Designing a nanobody against a bacterial RelE/ParE family toxin

The site on this type II toxin-antitoxin system toxin poses a mixed chemical problem. Its mostly helical surface carries hydrophobic side chains beside a run of acidic ones, so a binder has to cover the greasy groups without stranding carboxylates away from water or polar partners.

Target sequence: MPLLPIEFLPDAIAEAREAHQWYAQRSESAAERFMDELDVAIEAIQRSPERMAAYLHGTQRYLLKRFPYVIVFRVTGELIQVIAVAHGRQRPGYWQRRAK

Starting nanobody: QVQLQESGGGTVQPGGSLKLSCSAAPERRMKARHMGWFRQAPGQEREFVAGIWIQFSIYYYADSVKGRFTISRDNAMNAVYLQMNSVKAEDTAVYYCAAVDWVVMRRMEHGVGYWGQGTQVTVSS

Here is the predicted structure of the unmutated complex.
Amino acid sequence: MPLLPIEFLPDAIAEAREAHQWYAQRSESAAERFMDELDVAIEAIQRSPERMAAYLHGTQRYLLKRFPYVIVFRVTGELIQVIAVAHGRQRPGYWQRRAK
Amino acid sequence: QVQLQESGGGTVQPGGSLKLSCSAAPERRMKARHMGWFRQAPGQEREFVAGIWIQFSIYYYADSVKGRFTISRDNAMNAVYLQMNSVKAEDTAVYYCAAVDWVVMRRMEHGVGYWGQGTQVTVSS
């Protein structure tokens, strides 16, 4: 079965870039591991989106293992849309308007 | 199938500049999360030079080239460039363009990789 394409909203792209930059300014190895984990997360979500935990406002989530980030996404009929790359200290659901 | 073609190699004096280009055939959808450049000097293992994390337009570099080399991408032309400034003798190598589905291009682990055939850069007086 062909995998659904995955797309990041512009705000989610910005969040991923900001997170990576934060780690890169402090530790190149941490930035590399963040990059690794985000790539792994994208692959896992794309492979089996239906297995990912339900989350707020009709979304699903993937928790990074070694970083305090949550990948918030939703599945439309033909697309996986990443709504946020959210830091654990952010207010839950702050991205809600992006999902509408 | 994806085919990568490098160009722009040649001889340059220390402290000089050179711009390498890499184009990819657009007929097949390339499943690559990273594109970039590696190099190999005689008797050495291939080493990472610079990369682009395509989804996020994040550019990253080996420590040995930071501040001297700049990687860039032209999505419309399906091309990647390496601007080499302030070149040193130790930059002499065959430079390879790569497009990889690896988790981190720097380590070349897992995934699918596409490689160009290489272009020679020689830094000499």
């Amino acid at each position: 079965m062909p995998l659904l394409p995955i797309e990041f909203l512009p705000d989610a792209i910005a969040e991923a870039r900001e997170a990576h930059q934060w780690y890169a300014q402090r530790s190149e190895s941490a930035a590399e591991r963040f990059m690794d984990e985000l790539d792994v997360a994208i692959e896992a979500i794309q492979r089996s989106p239906e297995r990912m935990a339900a989350y707020l406002h009709g979304t699903q989530r993937y928790l990074l293992k070694r970083f305090p980030y949550v990948i918030v996404f939703r599945v439309t009929g033909e697309l996986i849309q990443v709504i946020a790359v959210a830091h654990g200290r952010q207010r839950p659901g702050y991205w809600q308007r992006r999902a509408k | 199938q994806v085919q990568l073609q490098e160009s722009g190699g040649g001889t340059v004096q220390p402290g000089g500049s050179l711009k390498l280009s890499c184009s990819a055939a657009p007929e097949r959808r390339m499943k690559a999360r990273h594109m970039g450049w590696f190099r190999q000097a005689p008797g050495q293992e291939r080493e990472f030079v610079a990369g682009i994390w395509i989804q996020f337009s994040i550019y990253y570099y080996a420590d040995s080239v930071k501040g001297r080399f700049t990687i860039s991408r032209d999505n419309a032309m399906n091309a990647v460039y390496l601007q080499m400034n302030s070149v040193k003798a130790e930059d002499t190598a065959v430079y390879y363009c790569a497009a990889v589905d690896w988790v981190v291009m720097r380590r070349m682990e897992h995934g699918v990789g596409y490689w160009g055939q290489g272009t020679q850069v020689t830094v000499s007086s």

Numbering is sequential along each chain, with no antibody scheme applied. All structures and outcomes here are computational predictions of the interface, and none is measured.

At the start, the binder's CDR2 covers the hydrophobic area, with Phe56 among target Phe8, Ile13, Ala16 and Leu38, and Trp53 against target His20, Met35, Leu38 and Asp39. Binder Arg106 and Arg107, in CDR3, pair with target acids. This design is the first running best.

1. According to the structural model, R33K, W102R and V103L together leave binding about the same. In CDR1, Lys33 gives up the contact Arg33 makes with target Asp39, while CDR3 positions 102 and 103 only graze that acid before and after. Binder His34 and Trp53 also lose their hydrogen bonds to it, and the contacts do not explain why this costs so little. The starting design stays.

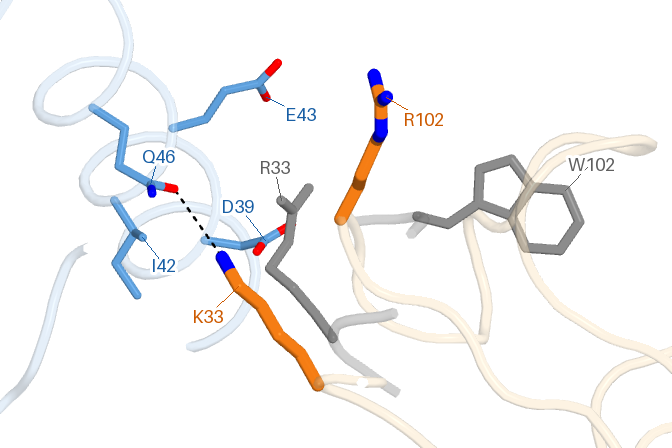
R33K and W102R near target Asp39, Ile42, Glu43 and Gln46, with old side chains gray, new ones orange and target residues blue. Throughout, dashed lines are the polar contacts of just the one model drawn; the description keeps to bonds found in a majority of the models.

2. The variant with F56M and V103I is predicted to be strongly affinity-lowering. It cannot be placed reliably on the target, so its contacts are unknown. Binder Val103 is peripheral, which makes Phe56 the likelier source of the loss: a flexible methionine may fill that hydrophobic patch less well than a rigid ring.

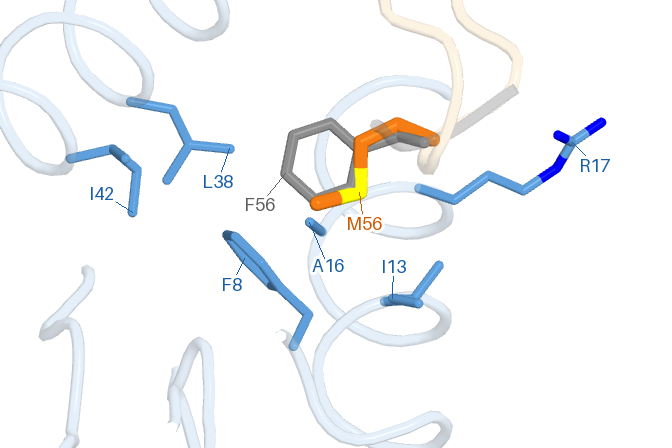
F56M among target Phe8, Ile13, Ala16 and Leu38.

3. The computed verdict on Y60F and R106Y is greatly reduced binding. Binder Tyr60, which rests on target Met35, loses its hydroxyl, and position 106 loses the charge that pairs with target Glu32. The missing salt bridge is a plausible cause, but no dependable pose emerges and the two effects cannot be separated.

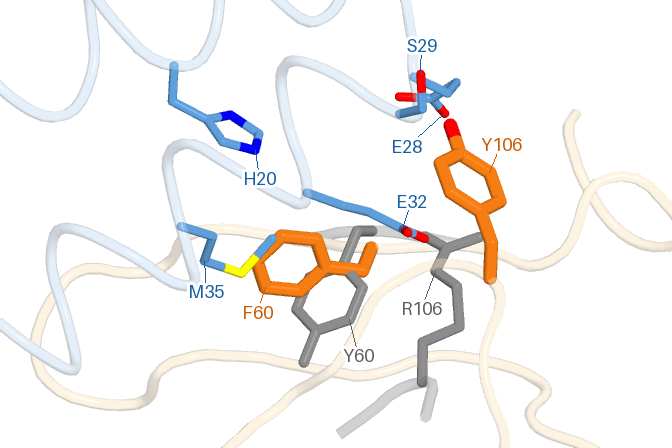
R106Y and Y60F laid onto the earlier design's pose, near target Glu28, Glu32 and Met35.

4. For this binder, combining H34S, F56I and V103L is expected to hinder binding severely. In the running best, His34 of CDR1 touches target Met35 and hydrogen-bonds to target Asp39. Serine may be too short for either job, and isoleucine lacks the broad face of Phe56. The variant's placement is too uncertain to check either idea.

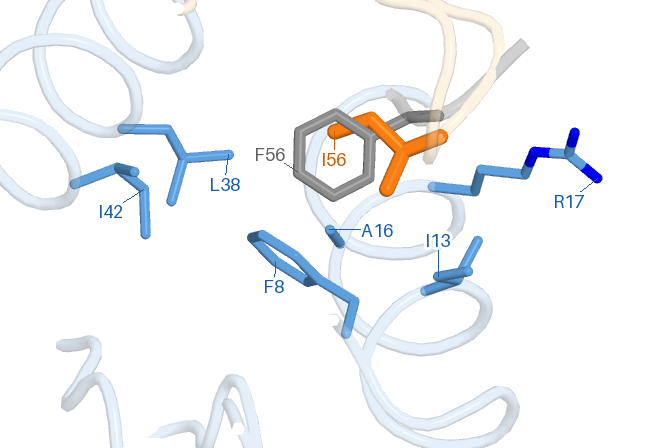
F56I beside target Phe8, Ile13, Ala16 and Leu38.

5. Bottom line on F56V, V104N and R107Y: much poorer predicted binding. Valine shrinks the binder's hydrophobic contact at 56, asparagine makes position 104 polar where it meets target Asp36, and tyrosine cannot reproduce the salt bridges from Arg107 to target Glu32 and Asp36. Any of these could contribute, and again the pose is unreliable.

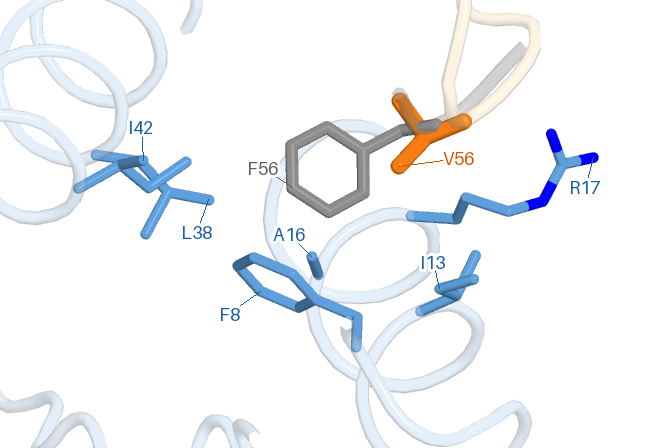
F56V laid onto the earlier design's pose, with target Phe8, Ile13, Ala16 and Leu38.

6. According to the model, Q55L with W102R greatly increases binding. In CDR2, Gln55 contacts only target Phe8, whereas Leu55 also reaches target Ile13, a sensible match of nonpolar surfaces. Binder Arg102 trades a glancing contact with target Asp39 for a salt bridge to target Glu43, although it sits near the like charge of target Arg47. Binder Val104 loses its contact with target Asp36. Either replacement could supply the gain, and both are carried forward in the new running best.

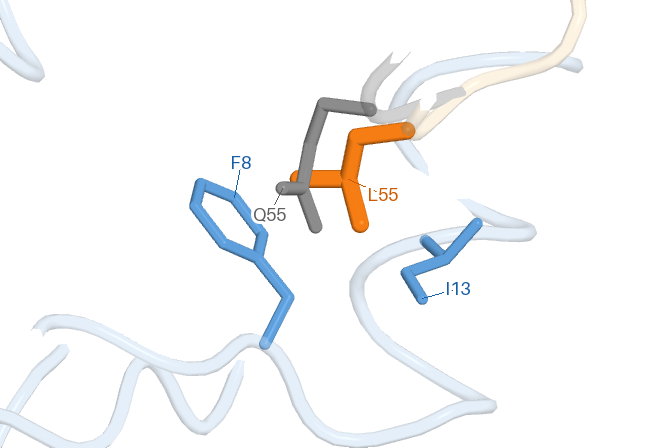
Q55L next to target Phe8 and Ile13.

7. The variant with L55K and R102Q is modelled as sharply affinity-lowering. Lysine brings a charge to where Leu55 meets target Phe8 and Ile13, and neutral glutamine cannot form the salt bridge with target Glu43. Both features gained in the previous step are probably undone, though no trustworthy pose is available to show it.

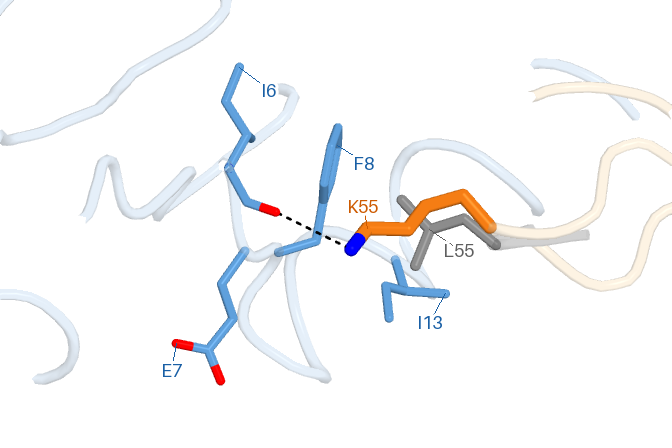
L55K near target Ile6, Glu7, Phe8 and Ile13.

8. The verdict on H34S, W53S and F56I is far weaker predicted binding. Neither serine holds a stable contact, so the packing of Trp53 against target Met35, Leu38 and Asp39 disappears. The binder shifts, and Ile56 lies against target Ala16 and Met35, away from Phe8, Ile13 and Leu38. New CDR3 contacts apparently cannot make up for the missing rings.

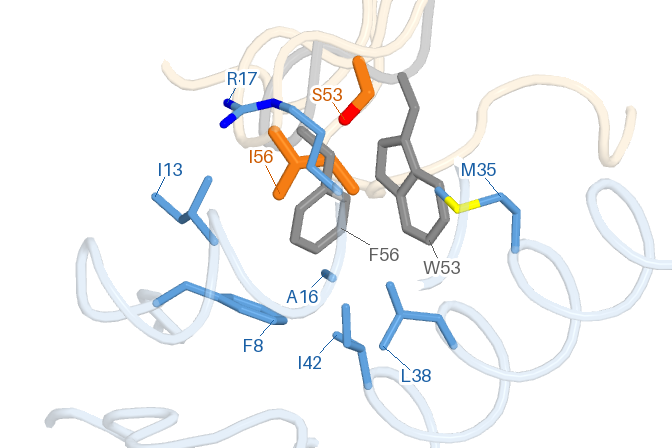
F56I and W53S with target Phe8, Ala16, Met35 and Leu38.

9. Together, W53T, F56I and V104N are predicted to hinder binding badly. Binder Thr53 only brushes target Met35, and position 104 makes no lasting contact before or after. Ile56 keeps target Phe8, Ile13 and Ala16, but neither CDR2 replacement reaches target Leu38, and binder Tyr60 leaves target Met35. Smaller side chains seem to leave the middle of the site poorly covered.

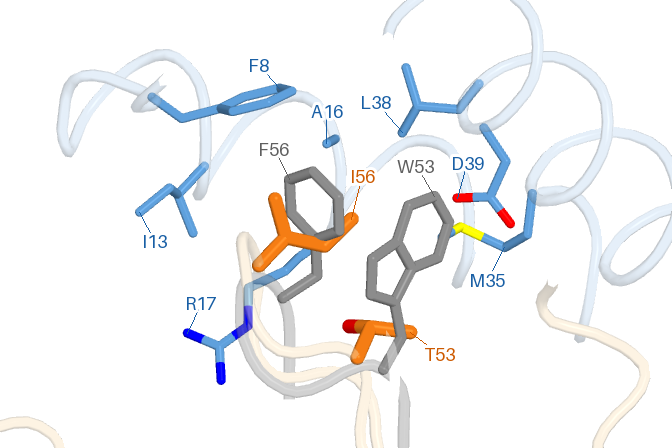
F56I and W53T with target Phe8, Ile13, Met35, Leu38 and Asp39.

10. Bottom line on H34K, S57D and I58S: far poorer computed binding. Binder Lys34 gains a salt bridge to target Asp39, but Asp57, like the serine before it, only skims target Arg17. Ser58 loses the packing of Ile58 against target His20. The pose moves, separating binder Trp53 from target Leu38 and binder Tyr60 from target Met35, and the lost packing probably outweighs the new charge pair.

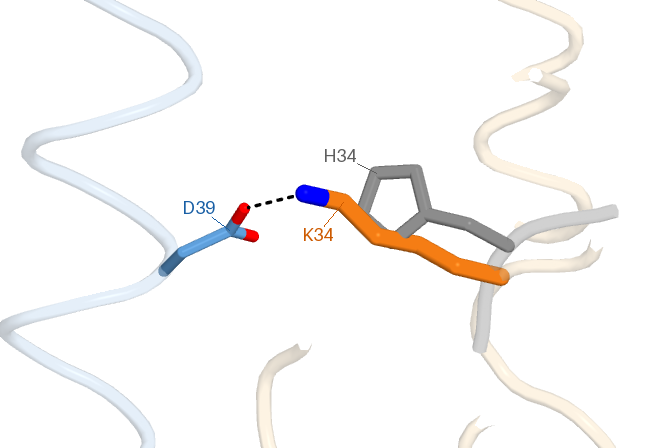
H34K beside target Asp39.

11. In the structural model, L55F, V104N and R107N decrease binding. Binder Phe55 keeps target Phe8 but exchanges Ile13 for Ile6 and Ile42. Binder Asn104 gains contact with target Met35 and a hydrogen bond to target Asp36, while Asn107 replaces an arginine that has no stable partner in the running best. These contacts do not readily explain the decline.

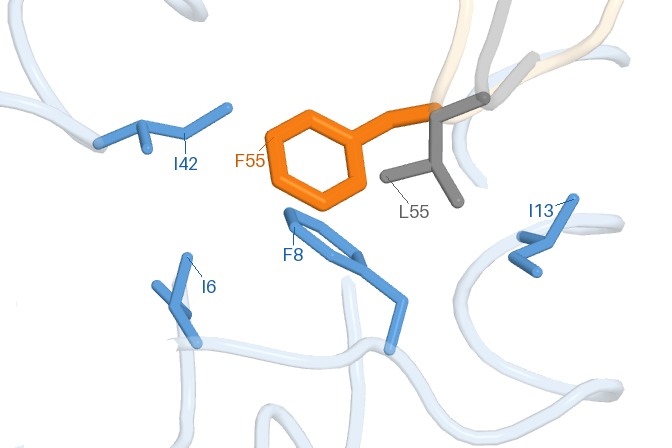
L55F among target Ile6, Phe8, Ile13 and Ile42.

12. The variant with V104N, M108S and E109P is predicted to be affinity-enhancing. None of these CDR3 positions holds a persistent target contact before or after, so any explanation is indirect. Proline may stiffen the loop, and removing a glutamate may ease repulsion from the acidic surface. All three replacements join the running best.

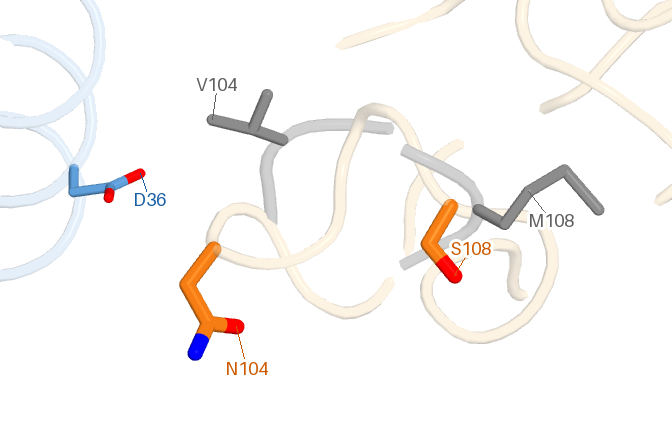
V104N and M108S near target Asp36, with the old binder laid onto the new pose.

13. The modelled verdict on F56V and I58Y is reduced binding. Binder Val56 keeps target Ala16 and the backbone hydrogen bond to target Arg17, but no longer reaches Phe8, Ile13 or Leu38. Binder Tyr58 stays on target His20 and swaps Arg17 for Met35. A ring added at 58 does not appear to compensate for one removed at 56.

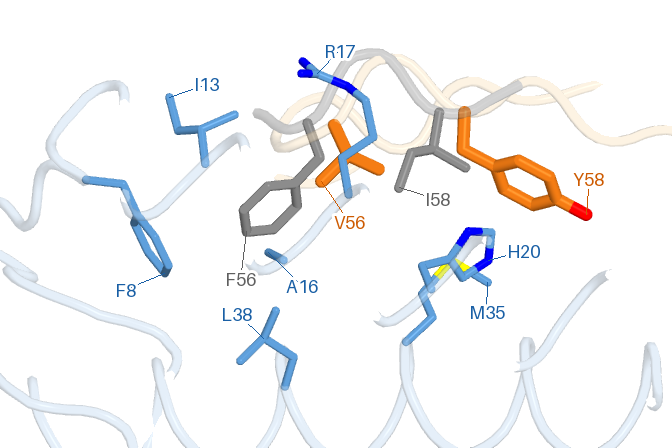
F56V and I58Y with target Ala16, Arg17, His20 and Met35.

14. For this binder, R33K, F56I and V103L are expected to hinder binding. Position 33 remains marginal, and Leu103 rests against target Asp39 as valine does. Ile56, however, retains only target Phe8, and binder His34 and Trp53 lose their hydrogen bonds to target Asp39. Since R33K and V103L also appear in the neutral first step, suspicion falls on F56I, though the backgrounds differ.

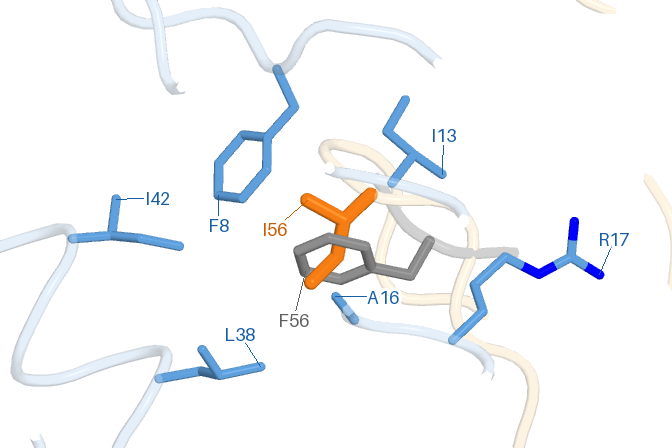
F56I near target Phe8, Ile13, Ala16, Arg17 and Leu38.

15. Bottom line on R33K and W53D: poorer predicted binding. Lys33 stays at the fringe of the interface. Asp53 gives up the tryptophan's packing against target Met35 and Leu38, and sets a negative charge beside target Asp39, formerly a hydrogen-bond partner. Repulsion may add to the loss of bulk already seen with serine and threonine.

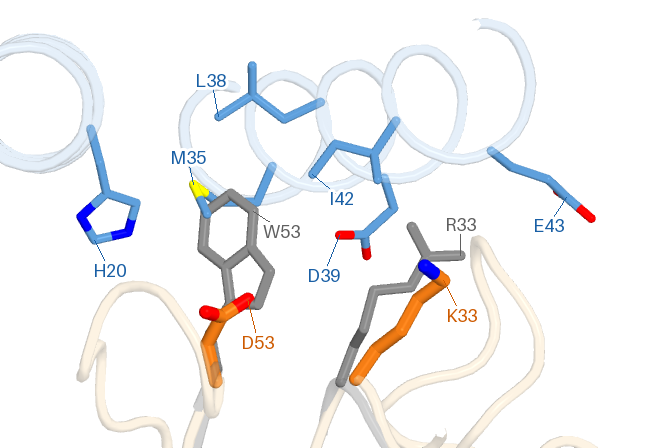
W53D and R33K with target Met35, Leu38, Asp39 and Ile42.

16. According to the model, W53D with F56I greatly decreases binding. Binder Asp53 again faces target Asp39, while Ile56 contacts only target Phe8 and loses the backbone hydrogen bond to target Arg17. The drop is larger than in either of the two preceding steps, consistent with each aromatic ring making its own contribution.

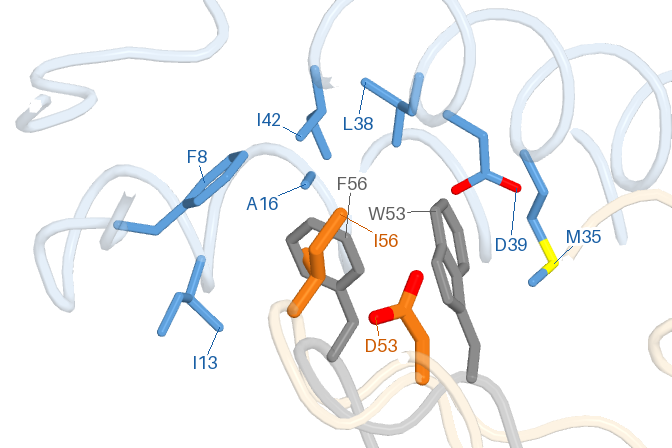
F56I and W53D with target Phe8, Met35, Leu38 and Asp39.

The best design overall comes from step 12 and carries Q55L, W102R, V104N, M108S and E109P. Its interface is modelled with confidence, and its predicted binding is far better than that of the start.

Final sequence: QVQLQESGGGTVQPGGSLKLSCSAAPERRMKARHMGWFRQAPGQEREFVAGIWILFSIYYYADSVKGRFTISRDNAMNAVYLQMNSVKAEDTAVYYCAAVDRVNMRRSPHGVGYWGQGTQVTVSS

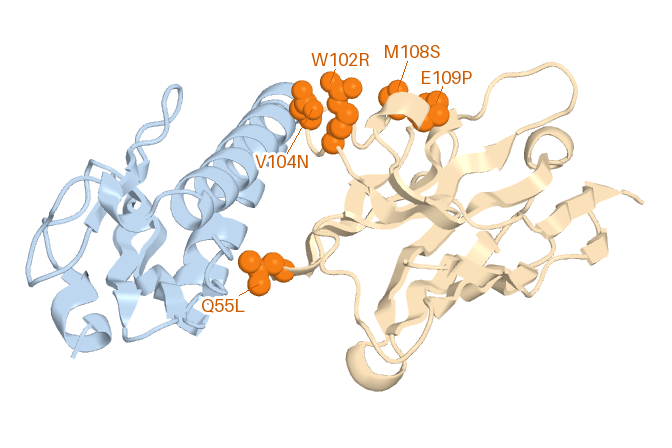
The final complex, with the target pale blue, the binder pale orange and side chains that differ from the start as orange spheres.

The predictions favor an aromatic core in CDR2. Binder Phe56 covers target Phe8, Ile13, Ala16 and Leu38, while binder Trp53 spans target Met35 and Leu38 and hydrogen-bonds to Asp39. Every variant replacing either ring fares worse, although neither is ever replaced alone. Around them, the favored binder has nonpolar Leu55 on target Phe8, Ile58 against target Arg17 and His20, Tyr60 on target Met35, and His34 as a hydrogen-bond partner for target Asp39.

Along the acidic edge, the predictions favor positive side chains: binder Lys66 for target Glu28, and binder Arg106 and Arg107 for target Glu32, with Arg106 also reaching Asp36. Binder Arg102 arrives with the largest gain, but its salt bridge is absent from the final model, so its role is less certain. The changes to avoid, on this evidence, are shrinking the aromatic core, putting charge at binder positions 53 or 55, and giving up hydrophobic packing for an extra salt bridge.